# Side-chain swaps in a nanobody against a DivIVA domain-containing protein

A phenylalanine in a proline-rich loop marked the site on the target, a DivIVA domain-containing protein from Streptomycetaceae, offering the nanobody both a ring to lean on and a backbone to pair with. All structures and outcomes here were predicted by computation, and none was measured.

Target sequence: MADDFRGFEIARRGYDRAQVDDYLARLSTGTPHGTPPVFDIVRRGYDRTQVDARIAQLLNGGAGR

Starting nanobody: EVQLVESGGGLVQAGDSLRLSCTASGRSISTRNVAWFRQAPGKEREFVSVILSRFDATDYADSVRGRFSISADSAKNTVYLQMNSLKPEDTAVYYCAVDEKSRAVLVRTEDGYDHWGQGTQVTVSS

This is the structural model for those sequences.
């Protein structure tokens, strides 16, 4: 309940959903995450702006705490 | 608007080194993915390396990992590709490409890049 994250919208050209989901799942296991991930752009992937914003938050928040 | 100029290509022998440069105008490169791609005759253009300087993050194609090194000089708005231990199969036109937006994710596919240079030829003879 601590965050209001609602998932990512689907875009015609977005980040590979499996790659994004896998990365976020690894973060939930407590692995340090100060390094940007690598994702492919595919048709019907997650909206890049939303994913980039979320990852930037995690990189800054994780590194700063 | 954004222009990219590659330089440093040439004809060399196997085992030699070359350094390619890509200078951008119109946009700071420090918050954006900047990548090298290459295209050999008769082949599809392929990813070589990417840098996202803001996070000191880099990635490489497996075929060049350990031999090529990507770096940036933000003051000169320039990205370099140091190519060591060159092989004939590295022969290609090398393209610099940049993402229009600031990012937090590295991208290896051409679709992540909005602006492309004209390319510089690298030829490695055996």
């Amino acid at each position: 309940m601590a965050d209001d994250f609602r998932g990512f919208e689907i875009a015609r050209r977005g980040y590979d959903r499996a790659q994004v989901d896998d990365y976020l799942a690894r973060l939930s296991t407590g692995t340090p995450h100060g390094t940007p991930p690598v994702f492919d752009i595919v048709r019907r992937g997650y909206d890049r702006t939303q994913v980039d914003a979320r990852i930037a938050q995690l990189l800054n928040g994780g590194a700063g705490r | 608007e954004v222009q990219l100029v590659e330089s440093g290509g040439g004809l060399v022998q196997a085992g030699d080194s070359l350094r390619l440069s890509c200078t951008a105008s119109g946009r700071s490169i420090s918050t954006r993915n900047v990548a090298w791609f290459r295209q050999a005759p008769g082949k599809e253009r392929e990813f070589v390396s990417v840098i996202l300087s803001r996070f000191d993050a880099t990635d490489y194609a497996d075929s060049v990992r350990g031999r090529f090194s990507i770096s940036a000089d933000s003051a000169k708005n320039t990205v370099y590709l140091q190519m060591n231990s060159l092989k004939p199969e590295d022969t290609a036109v090398y393209y610099c490409a940049v993402d229009e937006k600031s990012r937090a994710v590295l991208v290896r596919t051409e679709d992540g890049y909005d602006h492309w240079g004209q390319g510089t030829q690298v030829t490695v003879s055996s």

Residues were numbered sequentially along each chain, not by an antibody scheme. The binder's CDR3 ran beside that phenylalanine, Phe39, and also reached target Tyr15, Ile41 and a helix bearing Arg48, Asp52 and Ile55. CDR2 rested mainly on target Pro36 and Val38. Each trial was built on the baseline, the best design up to that point.

## Trial 1: Arg108Thr

Arg108Thr was predicted to render the binder far less potent at binding the target. Arg108 in CDR3 had lain against target Val38, and the variant could not be placed reliably. Threonine gave up both reach and charge, but that modest contact did not explain so large a loss.

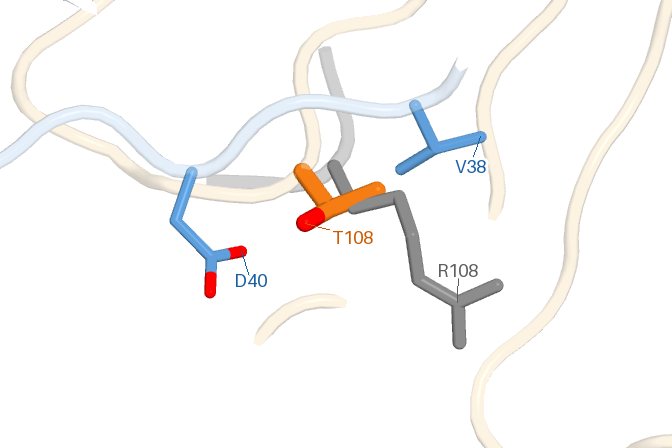
Arg108Thr near target Val38 and Asp40, with the old side chain gray, the new one orange and target residues blue. Only one of the repeated predictions is pictured each time, with dashes for its possible hydrogen bonds; the text goes by what most predictions agree on, which may be fewer bonds.

## Trial 2: Val105Tyr + Gly112Glu

Relative to the baseline, Val105Tyr + Gly112Glu strongly disfavored the modelled complex. Binder Val105 had nestled among target Tyr15, Pro37 and Phe39, with a backbone hydrogen bond to Asp52, while Gly112 only grazed Ile41 and Arg48. No dependable arrangement emerged. Tyrosine may have overfilled the valine's niche, although the two CDR3 swaps could not be separated.

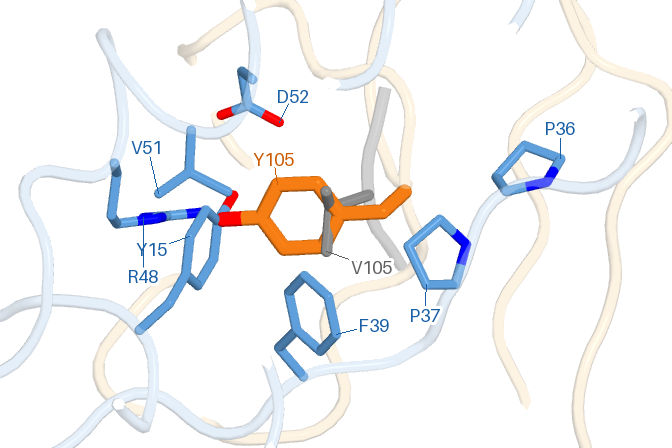
Val105Tyr laid onto the earlier pose, among target Tyr15, Pro37, Phe39 and Asp52.

## Trial 3: Asp59Pro + Asp111Asn

Asp59Pro + Asp111Asn counted as a heavy loser for predicted binding. Binder Asp59 in CDR2 had touched target Val38, and Asp111 in CDR3 had touched Ile41. The variant's position was uncertain. Proline may have distorted the backbone, but the pair also removed negative charge at both positions.

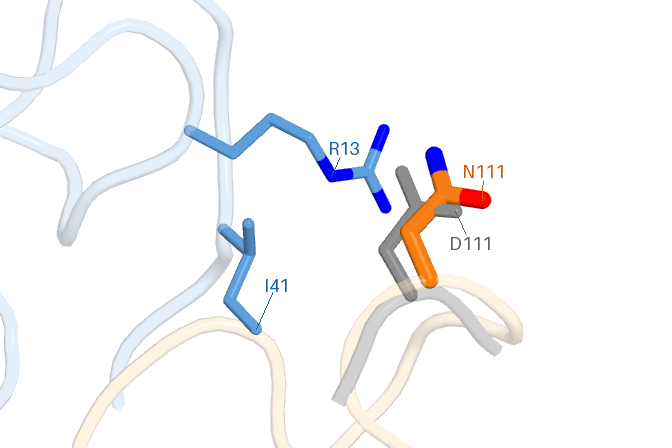
Asp111Asn laid onto the earlier pose, beside target Arg13 and Ile41.

## Trial 4: Phe55Tyr + Ala104Val

Phe55Tyr + Ala104Val was computed to be affinity-enhancing and became the baseline. In CDR2, Tyr55 kept the ring contact with target Pro36 but lost Leu59. In CDR3, Val104 still met target Ile55 and Ala56, and now pressed against Asp52 in place of a backbone hydrogen bond. Binder Val105 also lost its bond to Asp52, and Arg103 its packing there. Fuller coverage of the helix may have outweighed these losses, though neither swap was isolated.

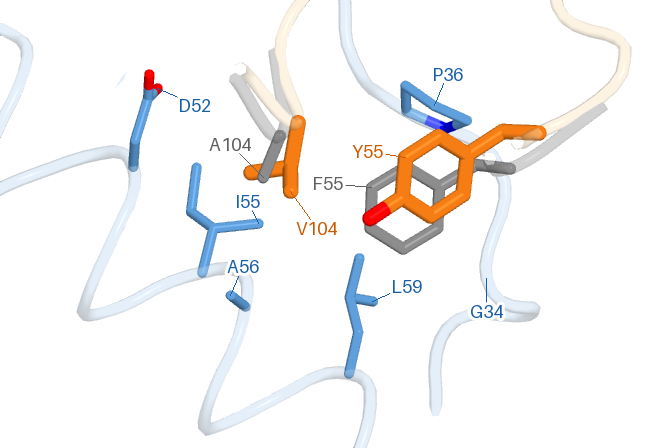
Phe55Tyr and Ala104Val with target Pro36, Asp52, Ile55, Ala56 and Leu59.

## Trial 5: Tyr55Ser

Tyr55Ser sharply reduced the binder's predicted potency. Tyr55 had rested on target Pro36, and the serine variant had no well-defined placement. Aromatic rings stack well on proline, so serine probably lacked the necessary surface despite keeping a hydroxyl.

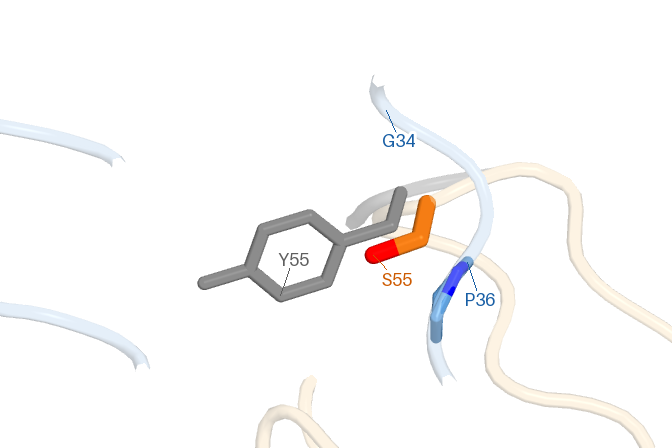
Tyr55Ser near target Gly34 and Pro36.

## Trial 6: Ala57Met + Val105Leu

Ala57Met + Val105Leu seemed to weigh heavily against complex formation in the prediction. Binder Ala57 in CDR2 had sat on target Pro36, and Val105 against Tyr15, Pro37 and Phe39. The complex was left unresolved. Both swaps stayed nonpolar but added length, suggesting that at least one position had little room.

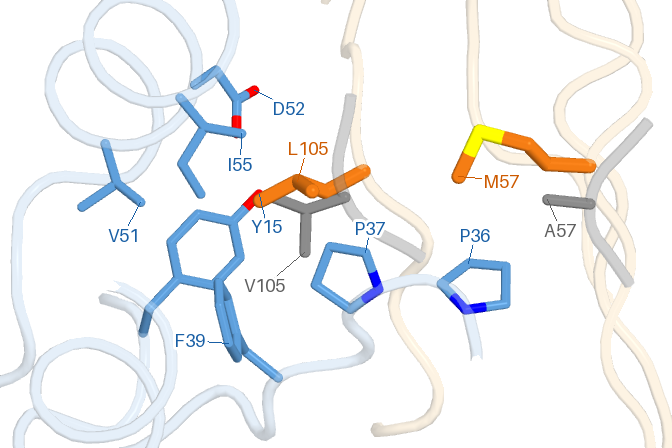
Ala57Met and Val105Leu with target Tyr15, Pro36, Pro37 and Phe39.

## Trial 7: Ala57Asn + Val104Ser

Ala57Asn + Val104Ser was a major setback for expected binding. Binder Ala57 had covered target Pro36, and Val104 had covered Asp52, Ile55 and Ala56. No trustworthy geometry replaced these contacts. Either swap may have suffered from placing a polar group on largely nonpolar surface.

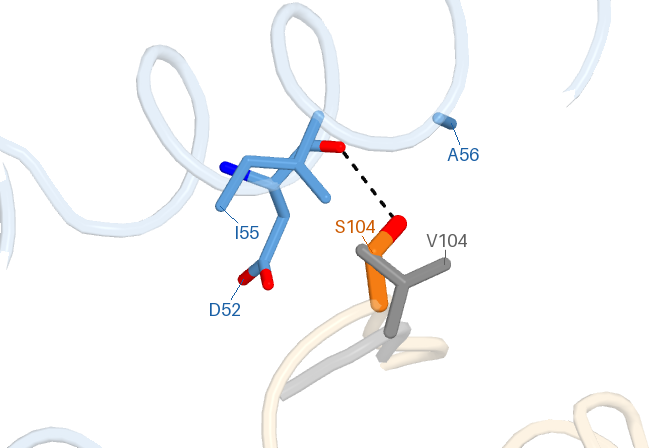
Val104Ser beside target Asp52, Ile55 and Ala56.

## Trial 8: Lys101Leu + Val105Leu

Lys101Leu + Val105Leu was predicted to be strongly affinity-lowering, and gave no settled complex. Lys101 in CDR3 had only brushed target Thr49, whereas Val105 sat against Tyr15, Pro37 and Phe39. Leucine's recurrence at 105 suggested a poor fit there, without clearing its partner swaps.

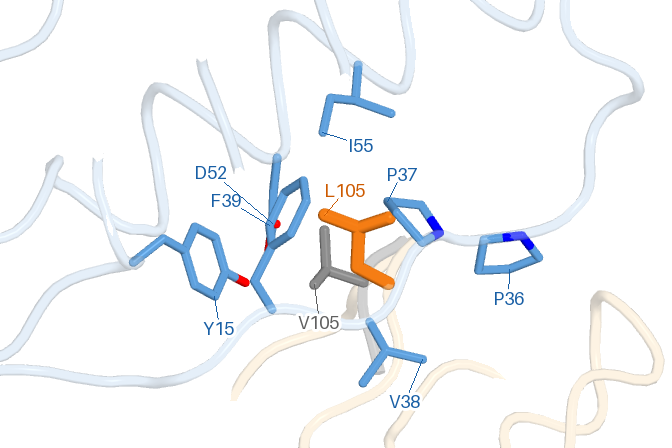
Val105Leu laid onto the earlier pose, among target Tyr15, Pro37 and Phe39.

## Trial 9: Leu106Met + Asp111Glu

Leu106Met + Asp111Glu rendered the binder less potent in the prediction. Met106 in CDR3 kept leucine's backbone hydrogen bonds to target Pro37 and Phe39 and its contact with Val38, but lost Pro36. Glu111 stayed on Ile41 but lacked the salt bridge to target Arg13 that Asp111 made in this baseline. The longer acid may have been poorly positioned.

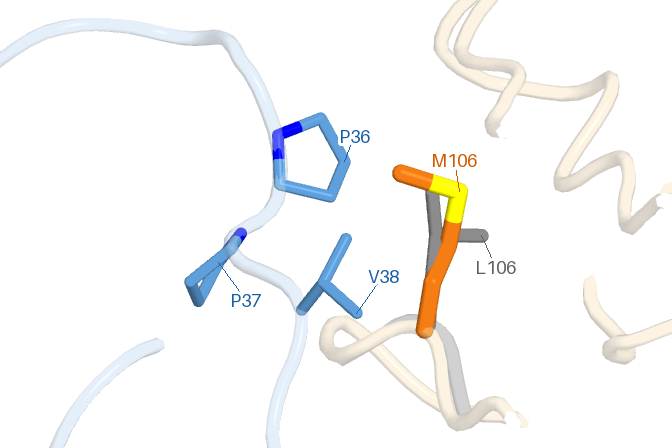
Leu106Met beside target Pro36, Pro37 and Val38.

## Trial 10: Leu106Phe + Asp111Glu

Relative to the baseline, Leu106Phe + Asp111Glu greatly disfavored the computed complex. Neither binder Leu106's pairing with the target loop nor Asp111's bridge to Arg13 could be traced in the uncertain structure. Since Glu111 was shared with the preceding trial, the steeper drop pointed to phenylalanine, perhaps too bulky and rigid beside Pro36 and Val38.

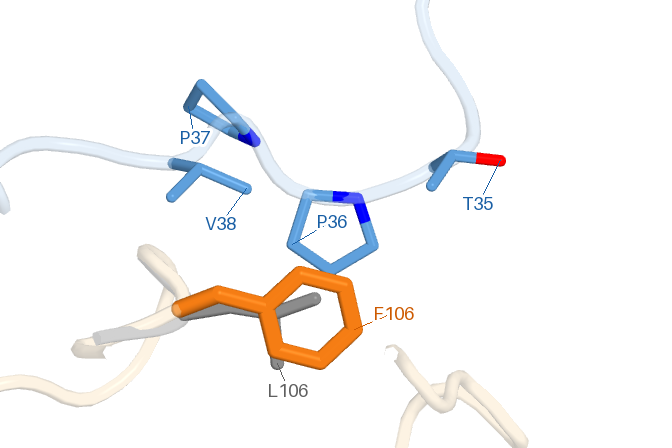
Leu106Phe against target Thr35, Pro36, Pro37 and Val38.

## Trial 11: Arg103Lys + Asp111Thr

Arg103Lys + Asp111Thr was a loser for predicted binding. Arg103 in CDR3 had lain along target Arg48, despite their like charges, and formed a salt bridge with Asp52; lysine made only a backbone hydrogen bond to Asp52. Thr111 merely skimmed Arg13 and Ile41. Binder Lys101, Ser102 and Thr109 gained contacts with target Arg48, Tyr15 and Ile41, respectively, but these apparently did not offset the lost salt bridges.

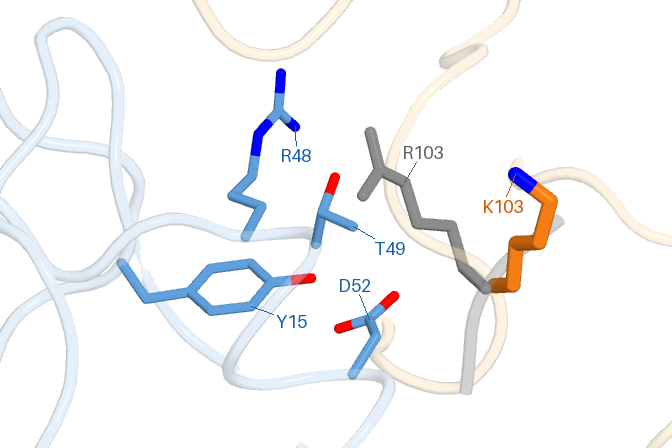
Arg103Lys near target Tyr15, Arg48, Thr49 and Asp52.

## Trial 12: Val105Asp + Leu106Asp

Val105Asp + Leu106Asp was modelled as severely affinity-lowering, with no credible placement. These binder positions had covered target Tyr15 and the stretch from Pro36 to Phe39. Carboxylates there would probably have shed water with little compensation from the nonpolar surface.

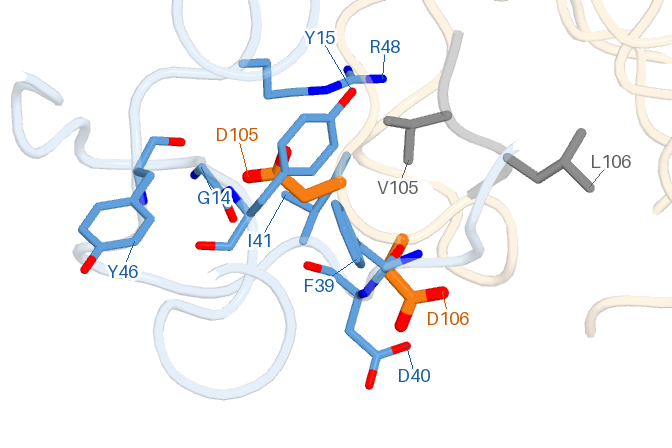
Val105Asp and Leu106Asp laid onto the earlier pose, near target Tyr15, Phe39, Ile41 and Arg48.

## Trial 13: Tyr55Arg

Tyr55Arg left the binder much less potent by prediction. The ring on target Pro36 was removed, and the binder's orientation became uncertain. With both small serine and long arginine falling short, the position appeared to need an aromatic face more than size or polarity.

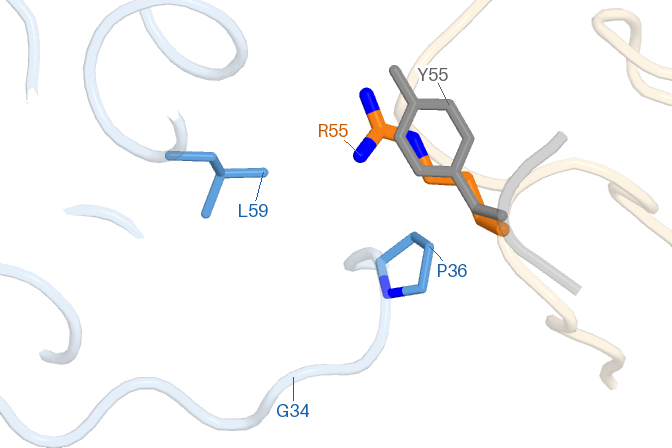
Tyr55Arg near target Gly34, Pro36 and Leu59.

## Trial 14: Thr109Ser

Thr109Ser seemed to favor formation of the modelled complex and was carried forward. Thr109 in CDR3 had hardly reached target Ile41, whereas serine settled against it, perhaps because losing a methyl allowed a closer approach. Binder Asp111 gained packing on target Arg13. Arg108 lost Val38, suggesting that this contact was itself dispensable.

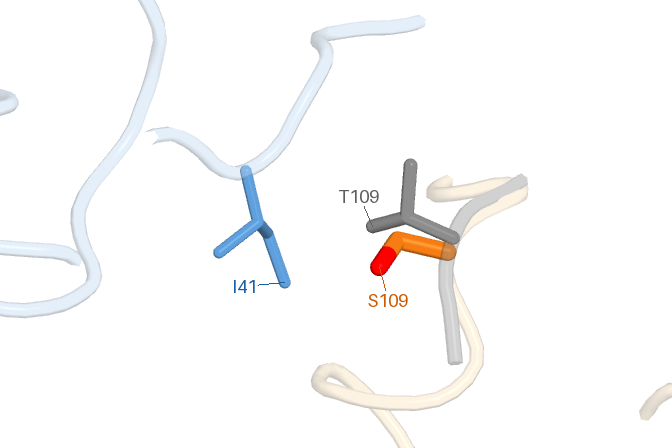
Thr109Ser beside target Ile41.

## Trial 15: Leu106Met + Val107Thr

Leu106Met + Val107Thr was a winner for predicted binding and became the baseline. Met106 retained the backbone pairing and Val38 contact and added target Pro36. Thr107, shaped like valine, stayed on Ile41 and added a hydrogen bond to the Phe39 backbone. Binder Ser109 now bonded to the target's Ile41 backbone, while Val105 left Pro37 and both packed against and bonded to Asp52. Methionine had also appeared in a losing pair, making threonine's hydroxyl a plausible but unproven contributor.

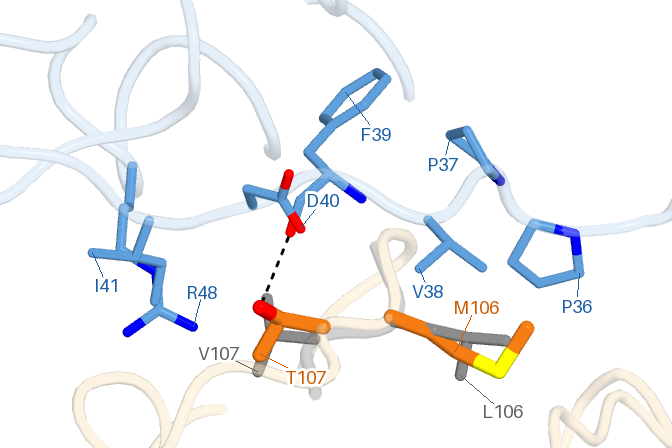
Leu106Met and Val107Thr along target Pro36 to Ile41.

## Trial 16: Asp59Ser + Val105Asn

Asp59Ser + Val105Asn was computed to lower affinity greatly. Ser59 scarcely reached target Val38, although binder Arg108 regained it. Asn105 kept Phe39 and picked up Pro37 but lost Tyr15 and Asp52, and binder Arg103 and Val104 also lost contacts with Asp52. A polar amide in the valine's niche may have loosened CDR3 from the helix, though Ser59 could have contributed.

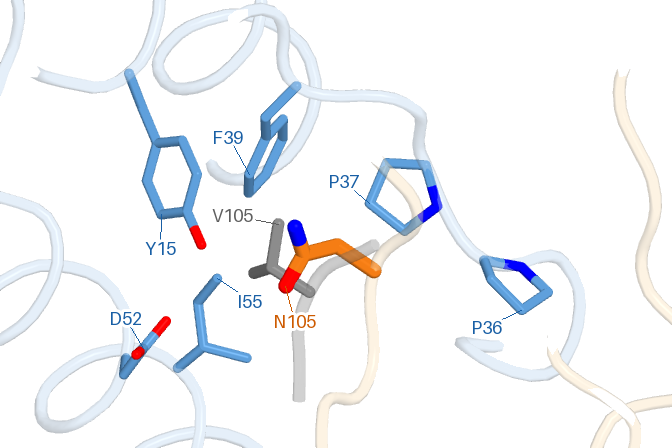
Val105Asn among target Tyr15, Pro37, Phe39 and Asp52.

## Trial 17: Asp111Trp

Asp111Trp left predicted potency about the same and was not kept. Tryptophan gave up the salt bridge but spread across target Arg13, Ile41, Val42 and Arg43. Binder Val104 and Val105 gained target Ala56 and Pro37, respectively, while Ser109 lost its bond to Ile41. Broader packing apparently balanced the missing polar interactions.

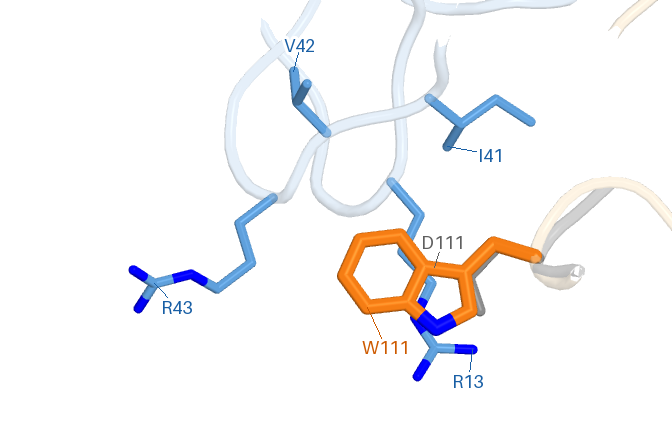
Asp111Trp with target Arg13, Ile41, Val42 and Arg43.

## Trial 18: Val104Gly

Relative to the baseline, Val104Gly strongly disfavored the predicted complex. Val104 had packed on target Asp52 and Ile55 and, in this baseline, made a backbone hydrogen bond to Asp52. Glycine only grazed Pro36 and Pro37, and binder Val105 lost Asp52 too. Removing the side chain probably both emptied the contact and made CDR3 more flexible.

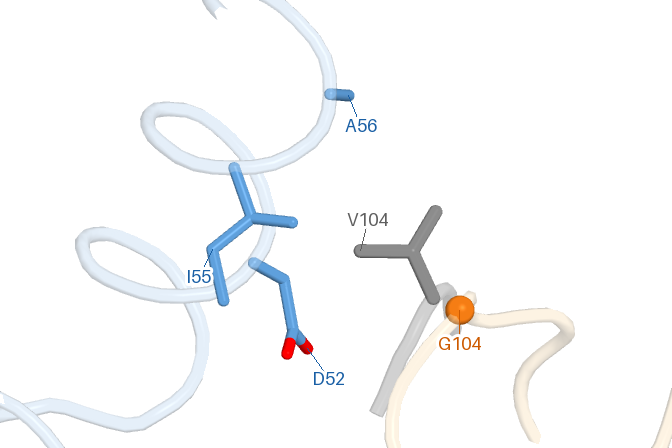
Val104Gly beside target Asp52, Ile55 and Ala56.

## Trial 19: Asp99Ser + Asp111Asn

Asp99Ser + Asp111Asn came out a loser for expected binding. Binder Asp99 in CDR3 had formed a salt bridge with target Arg48, whereas serine made no lasting contact. Asn111 touched Arg13 but lost the salt bridge and Ile41. Binder Arg103 and Val105 lost contacts with Asp52, while Val104 gained Ala56 and Val105 gained Pro37. Neutralizing the acids without adding much surface was the likely cost.

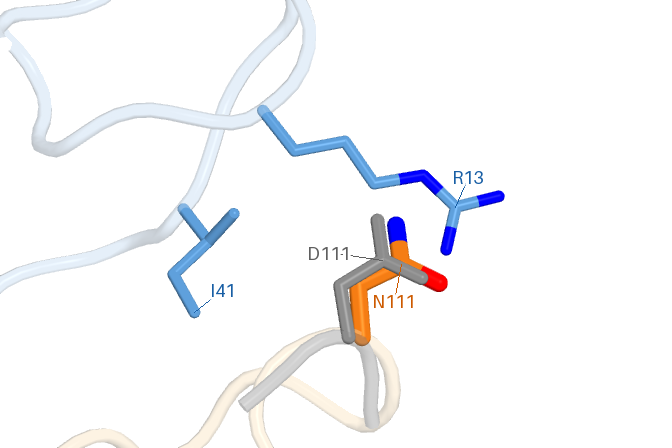
Asp111Asn beside target Arg13 and Ile41.

## What the predictions favored

The best design carried Phe55Tyr + Ala104Val + Leu106Met + Val107Thr + Thr109Ser. It was predicted to bind far better than the start, with a confidently modelled interface.

Final nanobody: EVQLVESGGGLVQAGDSLRLSCTASGRSISTRNVAWFRQAPGKEREFVSVILSRYDATDYADSVRGRFSISADSAKNTVYLQMNSLKPEDTAVYYCAVDEKSRVVMTRSEDGYDHWGQGTQVTVSS

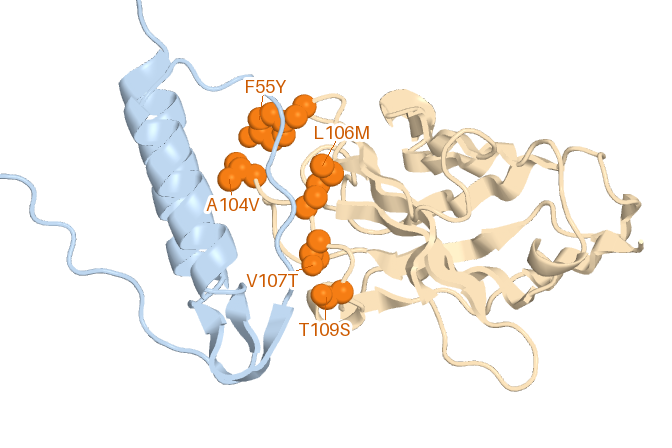
The final complex, with the target pale blue, the binder pale orange and side chains changed from the start as orange spheres.

The predictions favored a CDR3 closely fitted to the target's loop and helix. Binder position 104 suited a compact nonpolar side chain on Ile55, and 105 suited valine against Tyr15 and Phe39. Position 106 took leucine or methionine, its backbone paired with Pro37 and Phe39. Small hydroxyl side chains at 107 and 109 bonded to the backbone of Phe39 and Ile41. In CDR2, an aromatic ring at 55 and alanine at 57 covered target Pro36 alongside Leu52, with Asp59 on Val38.

Around this core, binder Asp99, Arg103 and Asp111 complemented target Arg48, Asp52 and Arg13, respectively, although tryptophan served about as well at 111. Single swaps argued against losing the ring at 55, glycine at 104 and threonine in place of Arg108. Paired swaps suggested, less firmly, avoiding larger or polar residues at 57 and 105, an aromatic or acid at 106, and the loss of salt bridges without broad packing in return.